# Nanobody designs against the transcriptional antiterminator Rof

Target, Rof from Gammaproteobacteria: MSSDYTPIACALHDEYEIAVMHLQPLHLCWKEVDGSRGEADVLPVDIEVKNGEEFLVVKLKQADAVKHIRLDRIVSHK

Starting nanobody, numbered sequentially along the chain: QVQLVESGGGLVQVGGSLRLSCVVSGSISTLLILGWYRQAPGKRREMVADIFLRGTTRYAGSVKGRFTISRDNAKKTSYLQMNNVKPEDTGVYYCRLMRLESYWGQGTQVTVSS

Predicted structure:
Amino acid sequence: MSSDYTPIACALHDEYEIAVMHLQPLHLCWKEVDGSRGEADVLPVDIEVKNGEEFLVVKLKQADAVKHIRLDRIVSHK
Amino acid sequence: QVQLVESGGGLVQVGGSLRLSCVVSGSISTLLILGWYRQAPGKRREMVADIFLRGTTRYAGSVKGRFTISRDNAKKTSYLQMNNVKPEDTGVYYCRLMRLESYWGQGTQVTVSS
Repeated sequence: MSSDYTPIACALHDEYEIAVMHLQPLHLCWKEVDGSRGEADVLPVDIEVKNGEEFLVVKLKQADAVKHIRLDRIVSHK
Repeated sequence: QVQLVESGGGLVQVGGSLRLSCVVSGSISTLLILGWYRQAPGKRREMVADIFLRGTTRYAGSVKGRFTISRDNAKKTSYLQMNNVKPEDTGVYYCRLMRLESYWGQGTQVTVSS
């Protein structure tokens, strides 16, 4: 199946790279594949490329869980 | 298990050019920001240039217009092209991989002679 991923702007990608480098906490709002919305304070720990798609890898400290959020599904960050 | 290896250092005359390479190897799938730093004897290690995964570059003011950083993501390699070198460019040049943990190479000596 072909991907519907849309690469984000380089400047925004660079912001995520810096956030990962500094362990800068982010307040993310994103869309899930099923159309539901996620929102949490996260620690970005990596950027992963898989099958031509780019993901922000974040840690949800309360759940001690790692989540992979496709960059084009992130609605906002702070 | 990540290793950075610099190459290309040596002696270069004032006004000349030199190209440094840094190859990243080991168990790491995606590189992020790659950098070059330098340290002259008795001075602090200073940033020279860095380059983001998508190709955005940043330079120290002292090298802007003379040095160019680039990367080949398929080869996990960064390059520092040094043009119009000056005596103050003398020092040990280190490559850096900037992730949660920073990884450094062992350094390659650049000596600018008049």

Every structure and effect reported here was computed, not measured.

## Step 1: L32->K

The binder's L32, in CDR1, rested against the target's V20 and I47. The prediction for L32->K was that binding fell sharply. No reliable complex emerged, probably because a charged amine is a poor partner for two hydrophobic side chains. The starting design remained the running best.

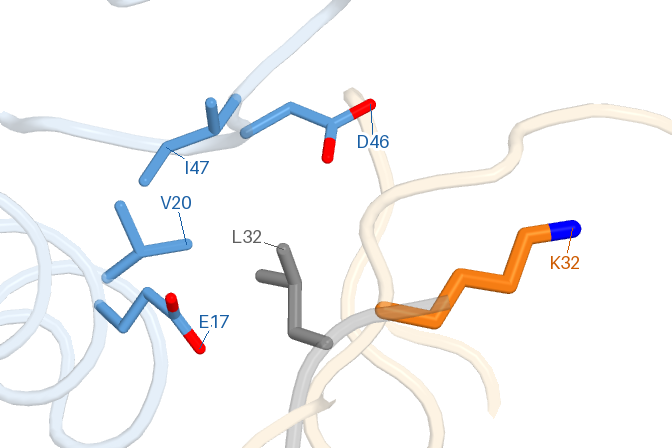
L32->K near the target's V20 and I47, with the old side chain in gray, the new one in orange and target residues in blue. The close-ups each come from a single predicted structure, whose polar contacts are dashed; some don't hold up in repeat predictions, and the text doesn't count them.

## Step 2: R54->Y

In CDR2, the binder's R54 lay against the target's C10 and H13, hydrogen-bonded to the backbone of I8 and formed a salt bridge with the target's E54. Once R54->Y was introduced, the modelled interaction stayed about the same. Tyrosine kept the C10 and H13 contacts, lost the bond to I8 and met E54 with a hydrogen bond, which apparently served about as well. The replacement was not kept.

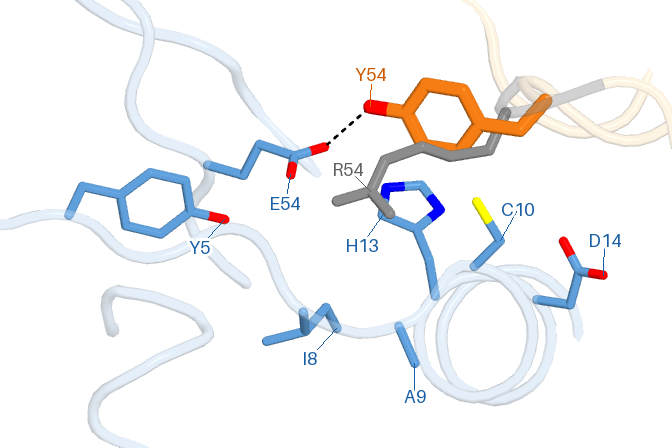
R54->Y with the target's I8, C10, H13 and E54.

## Step 3: L100->S

The binder's L100, in CDR3, touched L23 in a target loop. Modelling suggested that, upon L100->S, the binder gained affinity. Serine still touched L23, so the contacts do not explain the gain, though a smaller side chain may have fitted more easily. This design became the running best.

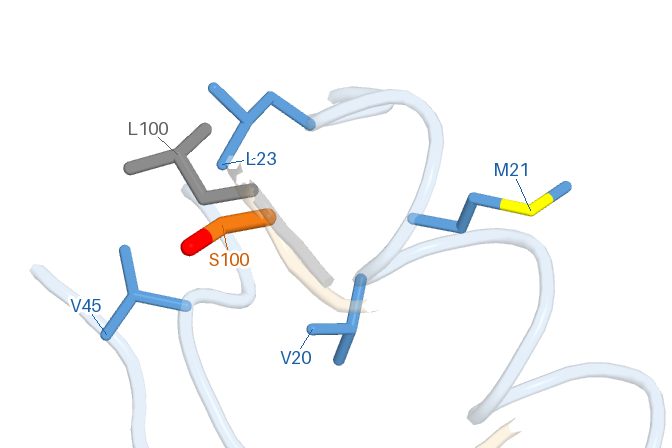
L100->S beside the target's V20, M21 and L23.

## Step 4: R54->K

This replacement changed the binder arginine that contacted the target's I8, C10, H13 and E54. Predicted binding with R54->K was better than that of the running best. Lysine retained the packing on C10 and H13 and the salt bridge, without the bond to I8. That bond seemed dispensable, and the slimmer cation may have suited the site better. K54 was carried forward with S100.

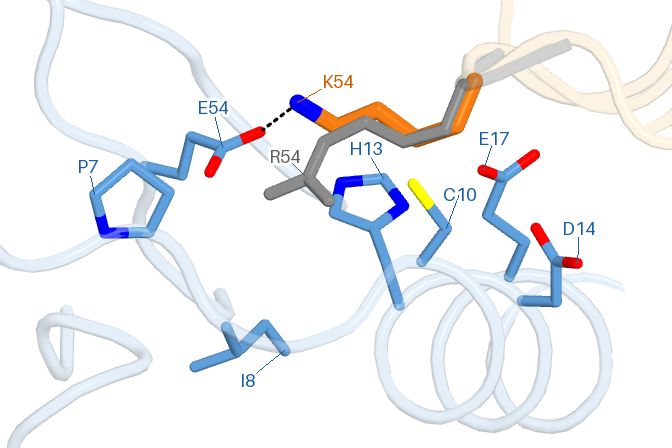
R54->K among the target's I8, C10, H13 and E54.

## Step 5: R99->T

The binder's R99, in CDR3, formed a salt bridge with D46 on a target strand. Following R99->T, predicted affinity dropped far below that of the running best. The binder could not be placed with confidence, likely because short, neutral threonine cannot pair with the aspartate as arginine did. R99 stayed.

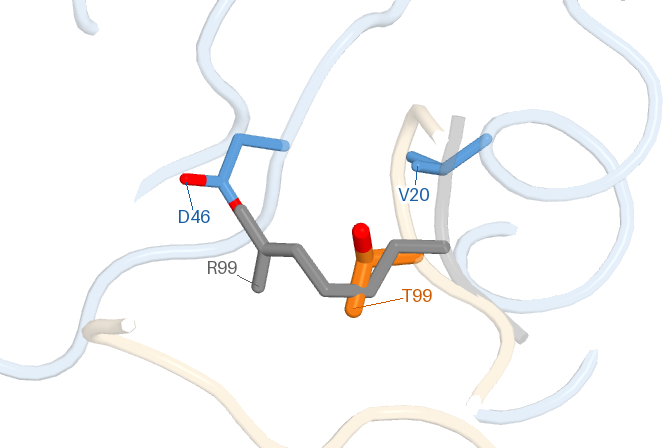
R99->T laid onto the earlier design's pose, near the target's V20 and D46.

## Step 6: S100->Y

The binder's S100 sat against the target's L23. Adding S100->Y was expected to make binding much weaker. The complex became uncertain, perhaps because the aromatic ring needed more room than the site offered. Serine was retained.

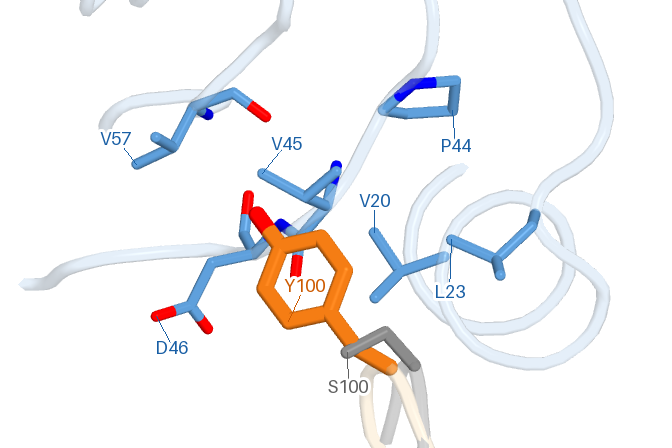
S100->Y laid onto the earlier design's pose, near the target's V20, L23, V45 and D46.

## Step 7: T56->Y

The binder's T56, in CDR2, hydrogen-bonded to D14 on a target helix. The computed verdict on T56->Y was a steep fall in binding, with no dependable pose. Tyrosine also has a hydroxyl, but holds it much farther from the backbone, probably out of position for D14. The replacement was dropped.

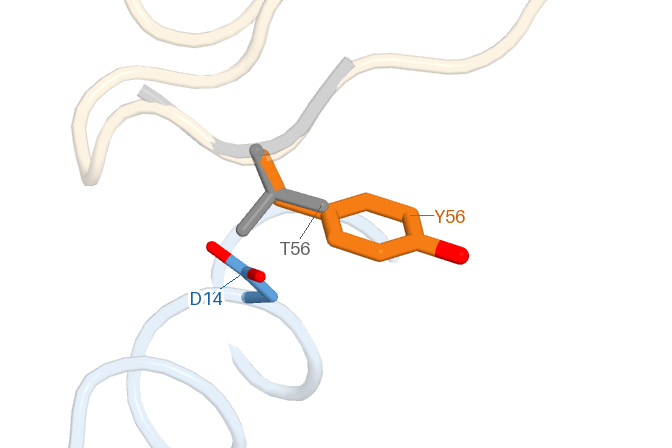
T56->Y laid onto the earlier design's pose, beside the target's D14.

## Step 8: R99->G

This replacement removed the binder side chain that paired with the target's D46. With R99->G in place, the predicted interaction weakened greatly, and no clear binding mode was found. Loss of the salt bridge was again the likely cause, and glycine may also have loosened CDR3. The running best was unchanged.

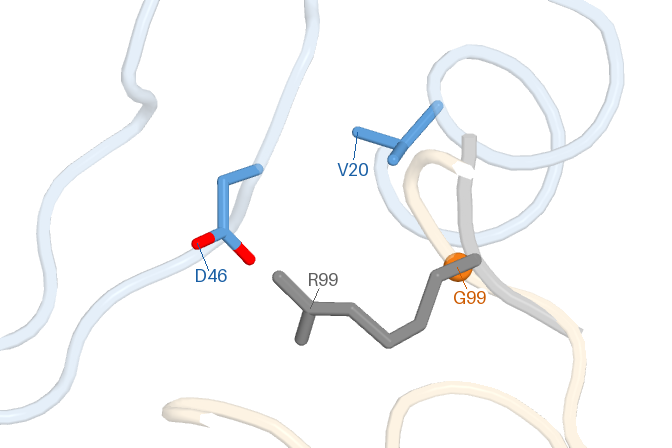
R99->G laid onto the earlier design's pose, near the target's V20 and D46.

## Step 9: T56->V

Valine has nearly the shape of the binder's T56, with a methyl in place of the hydroxyl that bonded to the target's D14. Modelling suggested that, upon T56->V, the binder lost much of its affinity. No trustworthy arrangement resulted. Since size barely changed, this pointed to the hydrogen bond itself as important, and T56 was kept.

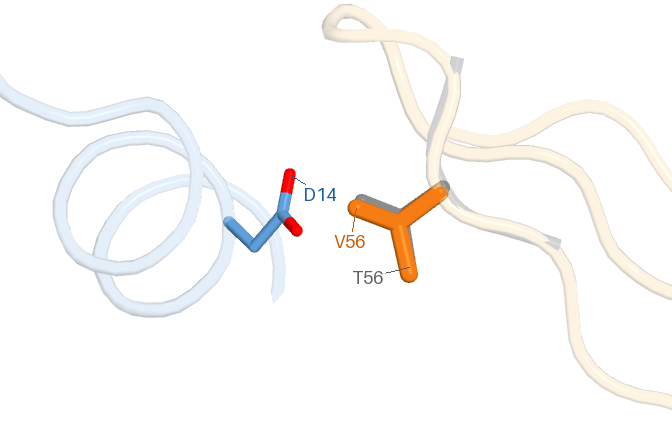
T56->V laid onto the earlier design's pose, beside the target's D14.

## Step 10: L53->F

The binder's L53, in CDR2, leaned on the target's H13, while its backbone hydrogen-bonded to E17. Predicted binding with L53->F was about equal to that of the running best. Phenylalanine preserved both contacts, suggesting that a larger hydrophobic side chain fitted but added little. Leucine stayed.

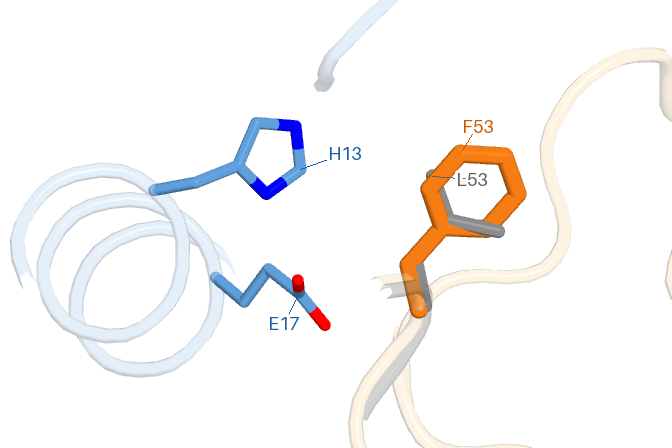
L53->F with the target's H13 and E17.

## Step 11: S100->G

This replacement removed the binder's serine side chain, which touched the target's L23. Following S100->G, computed affinity decreased relative to the running best. Glycine made a backbone-to-backbone hydrogen bond with the target's V20 but no longer touched L23. The new bond apparently did not offset the lost contact or the added flexibility, and S100 was retained.

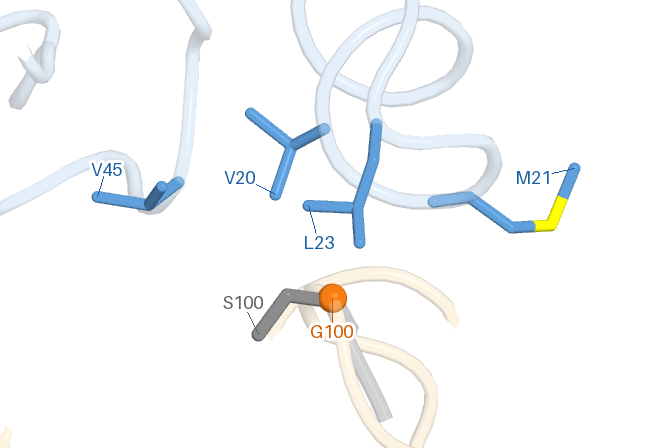
S100->G near the target's V20, M21 and L23.

## Step 12: L32->K

The binder's L32, lying on the target's V20 and I47, was again replaced with lysine, now alongside K54 and S100. Adding L32->K was predicted to make binding far weaker. As before, the binder had no well-defined placement, consistent with a cost for burying charge on this hydrophobic patch. L32 stayed.

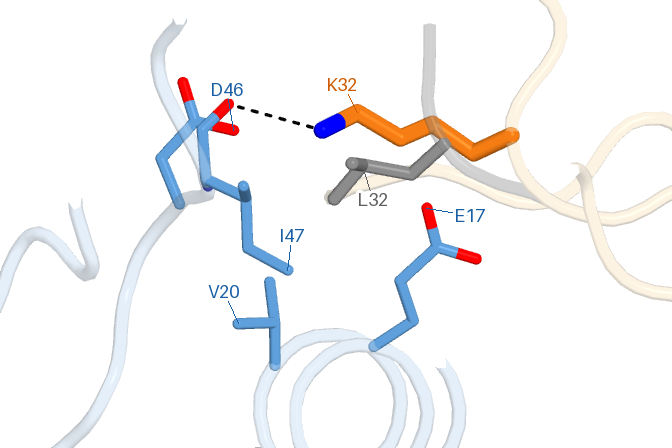
L32->K among the target's E17, V20, D46 and I47.

## Step 13: L53->P

The binder's L53 contacted the target's H13 through its side chain and E17 through its backbone. The forecast for L53->P was that binding went down sharply, and no convincing complex formed in the model. Unlike leucine or phenylalanine, proline has no backbone NH to donate, so it probably broke the bond to E17 and may have distorted CDR2. It was not kept.

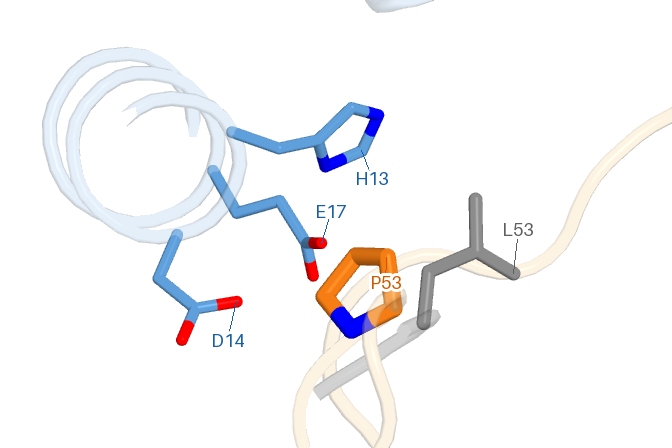
L53->P laid onto the earlier design's pose, near the target's H13, D14 and E17.

## Step 14: R99->I

Here a branched hydrophobic residue replaced the binder arginine paired with the target's D46. Once R99->I was introduced, the modelled interaction weakened severely, leaving the pose in doubt. Hydrophobic bulk seemed no better a substitute for the salt bridge than threonine or glycine had been. R99 remained.

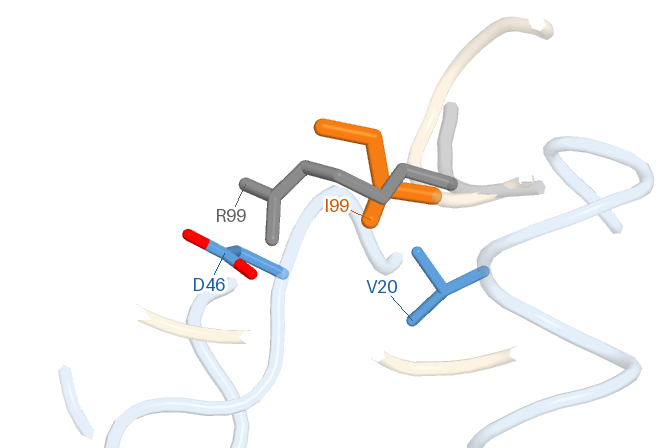
R99->I laid onto the earlier design's pose, near the target's V20 and D46.

## Step 15: T30->V

In the running best, the binder's T30, in CDR1, hydrogen-bonded to the backbone of the target's I47. Modelling suggested that, upon T30->V, the binder gained affinity. Valine gave up that bond and settled against V49 on a target strand, where hydrophobic contact was apparently worth more. V30 joined K54 and S100 in the running best.

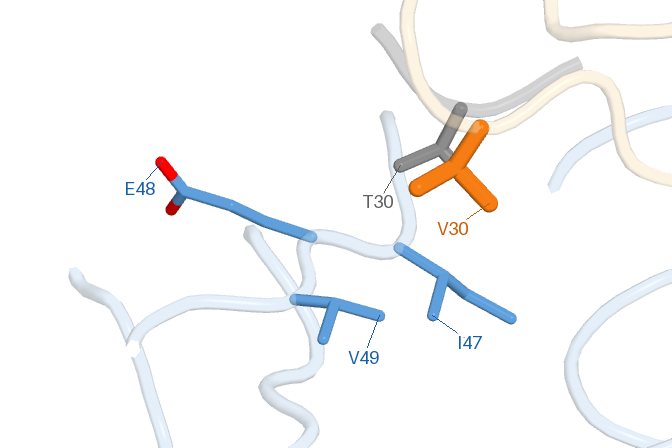
T30->V beside the target's I47, E48 and V49.

## Step 16: I33->K

The binder's I33, in CDR1, was in contact with the target's helical residues E17 and M21. Predicted binding with I33->K was far worse than that of the running best, and the binder's position could not be resolved. Although lysine might in principle pair with E17, the site seemed to need nonpolar packing more. The replacement was discarded.

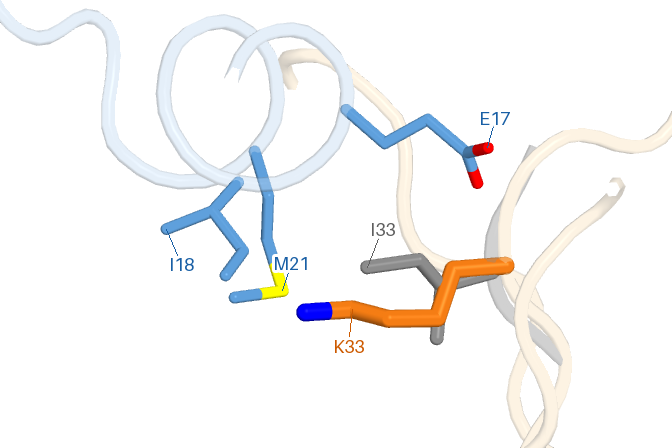
I33->K laid onto the earlier design's pose, near the target's E17, I18 and M21.

## Step 17: S100->D

This replacement put an acid at the binder position that touched the target's L23. Following S100->D, expected affinity fell far below that of the running best, with no credible pose. A carboxylate probably sat poorly beside hydrophobic L23 and may have been repelled by the target's nearby D46. S100 was kept.

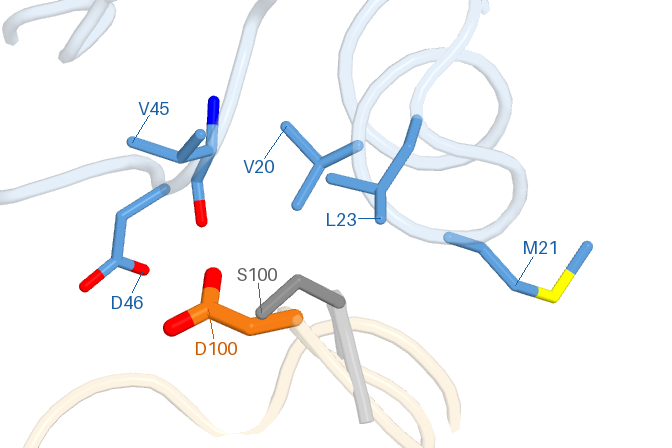
S100->D laid onto the earlier design's pose, near the target's V20, M21, L23 and D46.

## The final design

The best design overall carried T30->V/R54->K/L100->S. Its predicted binding was far better than that of the starting nanobody, and its modelled interface was moderately confident.

Final sequence: QVQLVESGGGLVQVGGSLRLSCVVSGSISVLLILGWYRQAPGKRREMVADIFLKGTTRYAGSVKGRFTISRDNAKKTSYLQMNNVKPEDTGVYYCRLMRSESYWGQGTQVTVSS

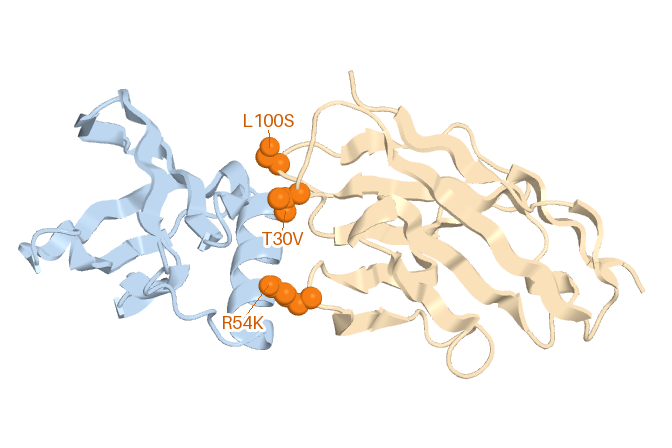
The final complex, with the target in pale blue, the binder in pale orange and the side chains that differ from the start as orange spheres.

## What Rof wants from a binder

The predictions favored hydrophobic side chains in CDR1: V30 on the target's V49, L32 on V20 and I47, and I33 on E17 and M21. The binder's F52 also lay on the target's D14, E17 and I18, and its M98 on M21, but neither was varied.

Around these, the predictions favored well-placed polar partners for the target's acids: R99 for D46, the T56 hydroxyl for D14, and the backbone of binder residue 53 for E17, with either leucine or phenylalanine there. At binder position 54, facing the target's E54, lysine was preferred to arginine or tyrosine. At position 100, beside the target's L23, small, neutral serine did best.

The changes to avoid, according to the predictions, were lysine at binder positions 32 and 33, proline at 53, loss or displacement of the hydroxyl at 56, and neutral residues at 99. At 100, a bulky ring or an acid was strongly disfavored, and glycine less so.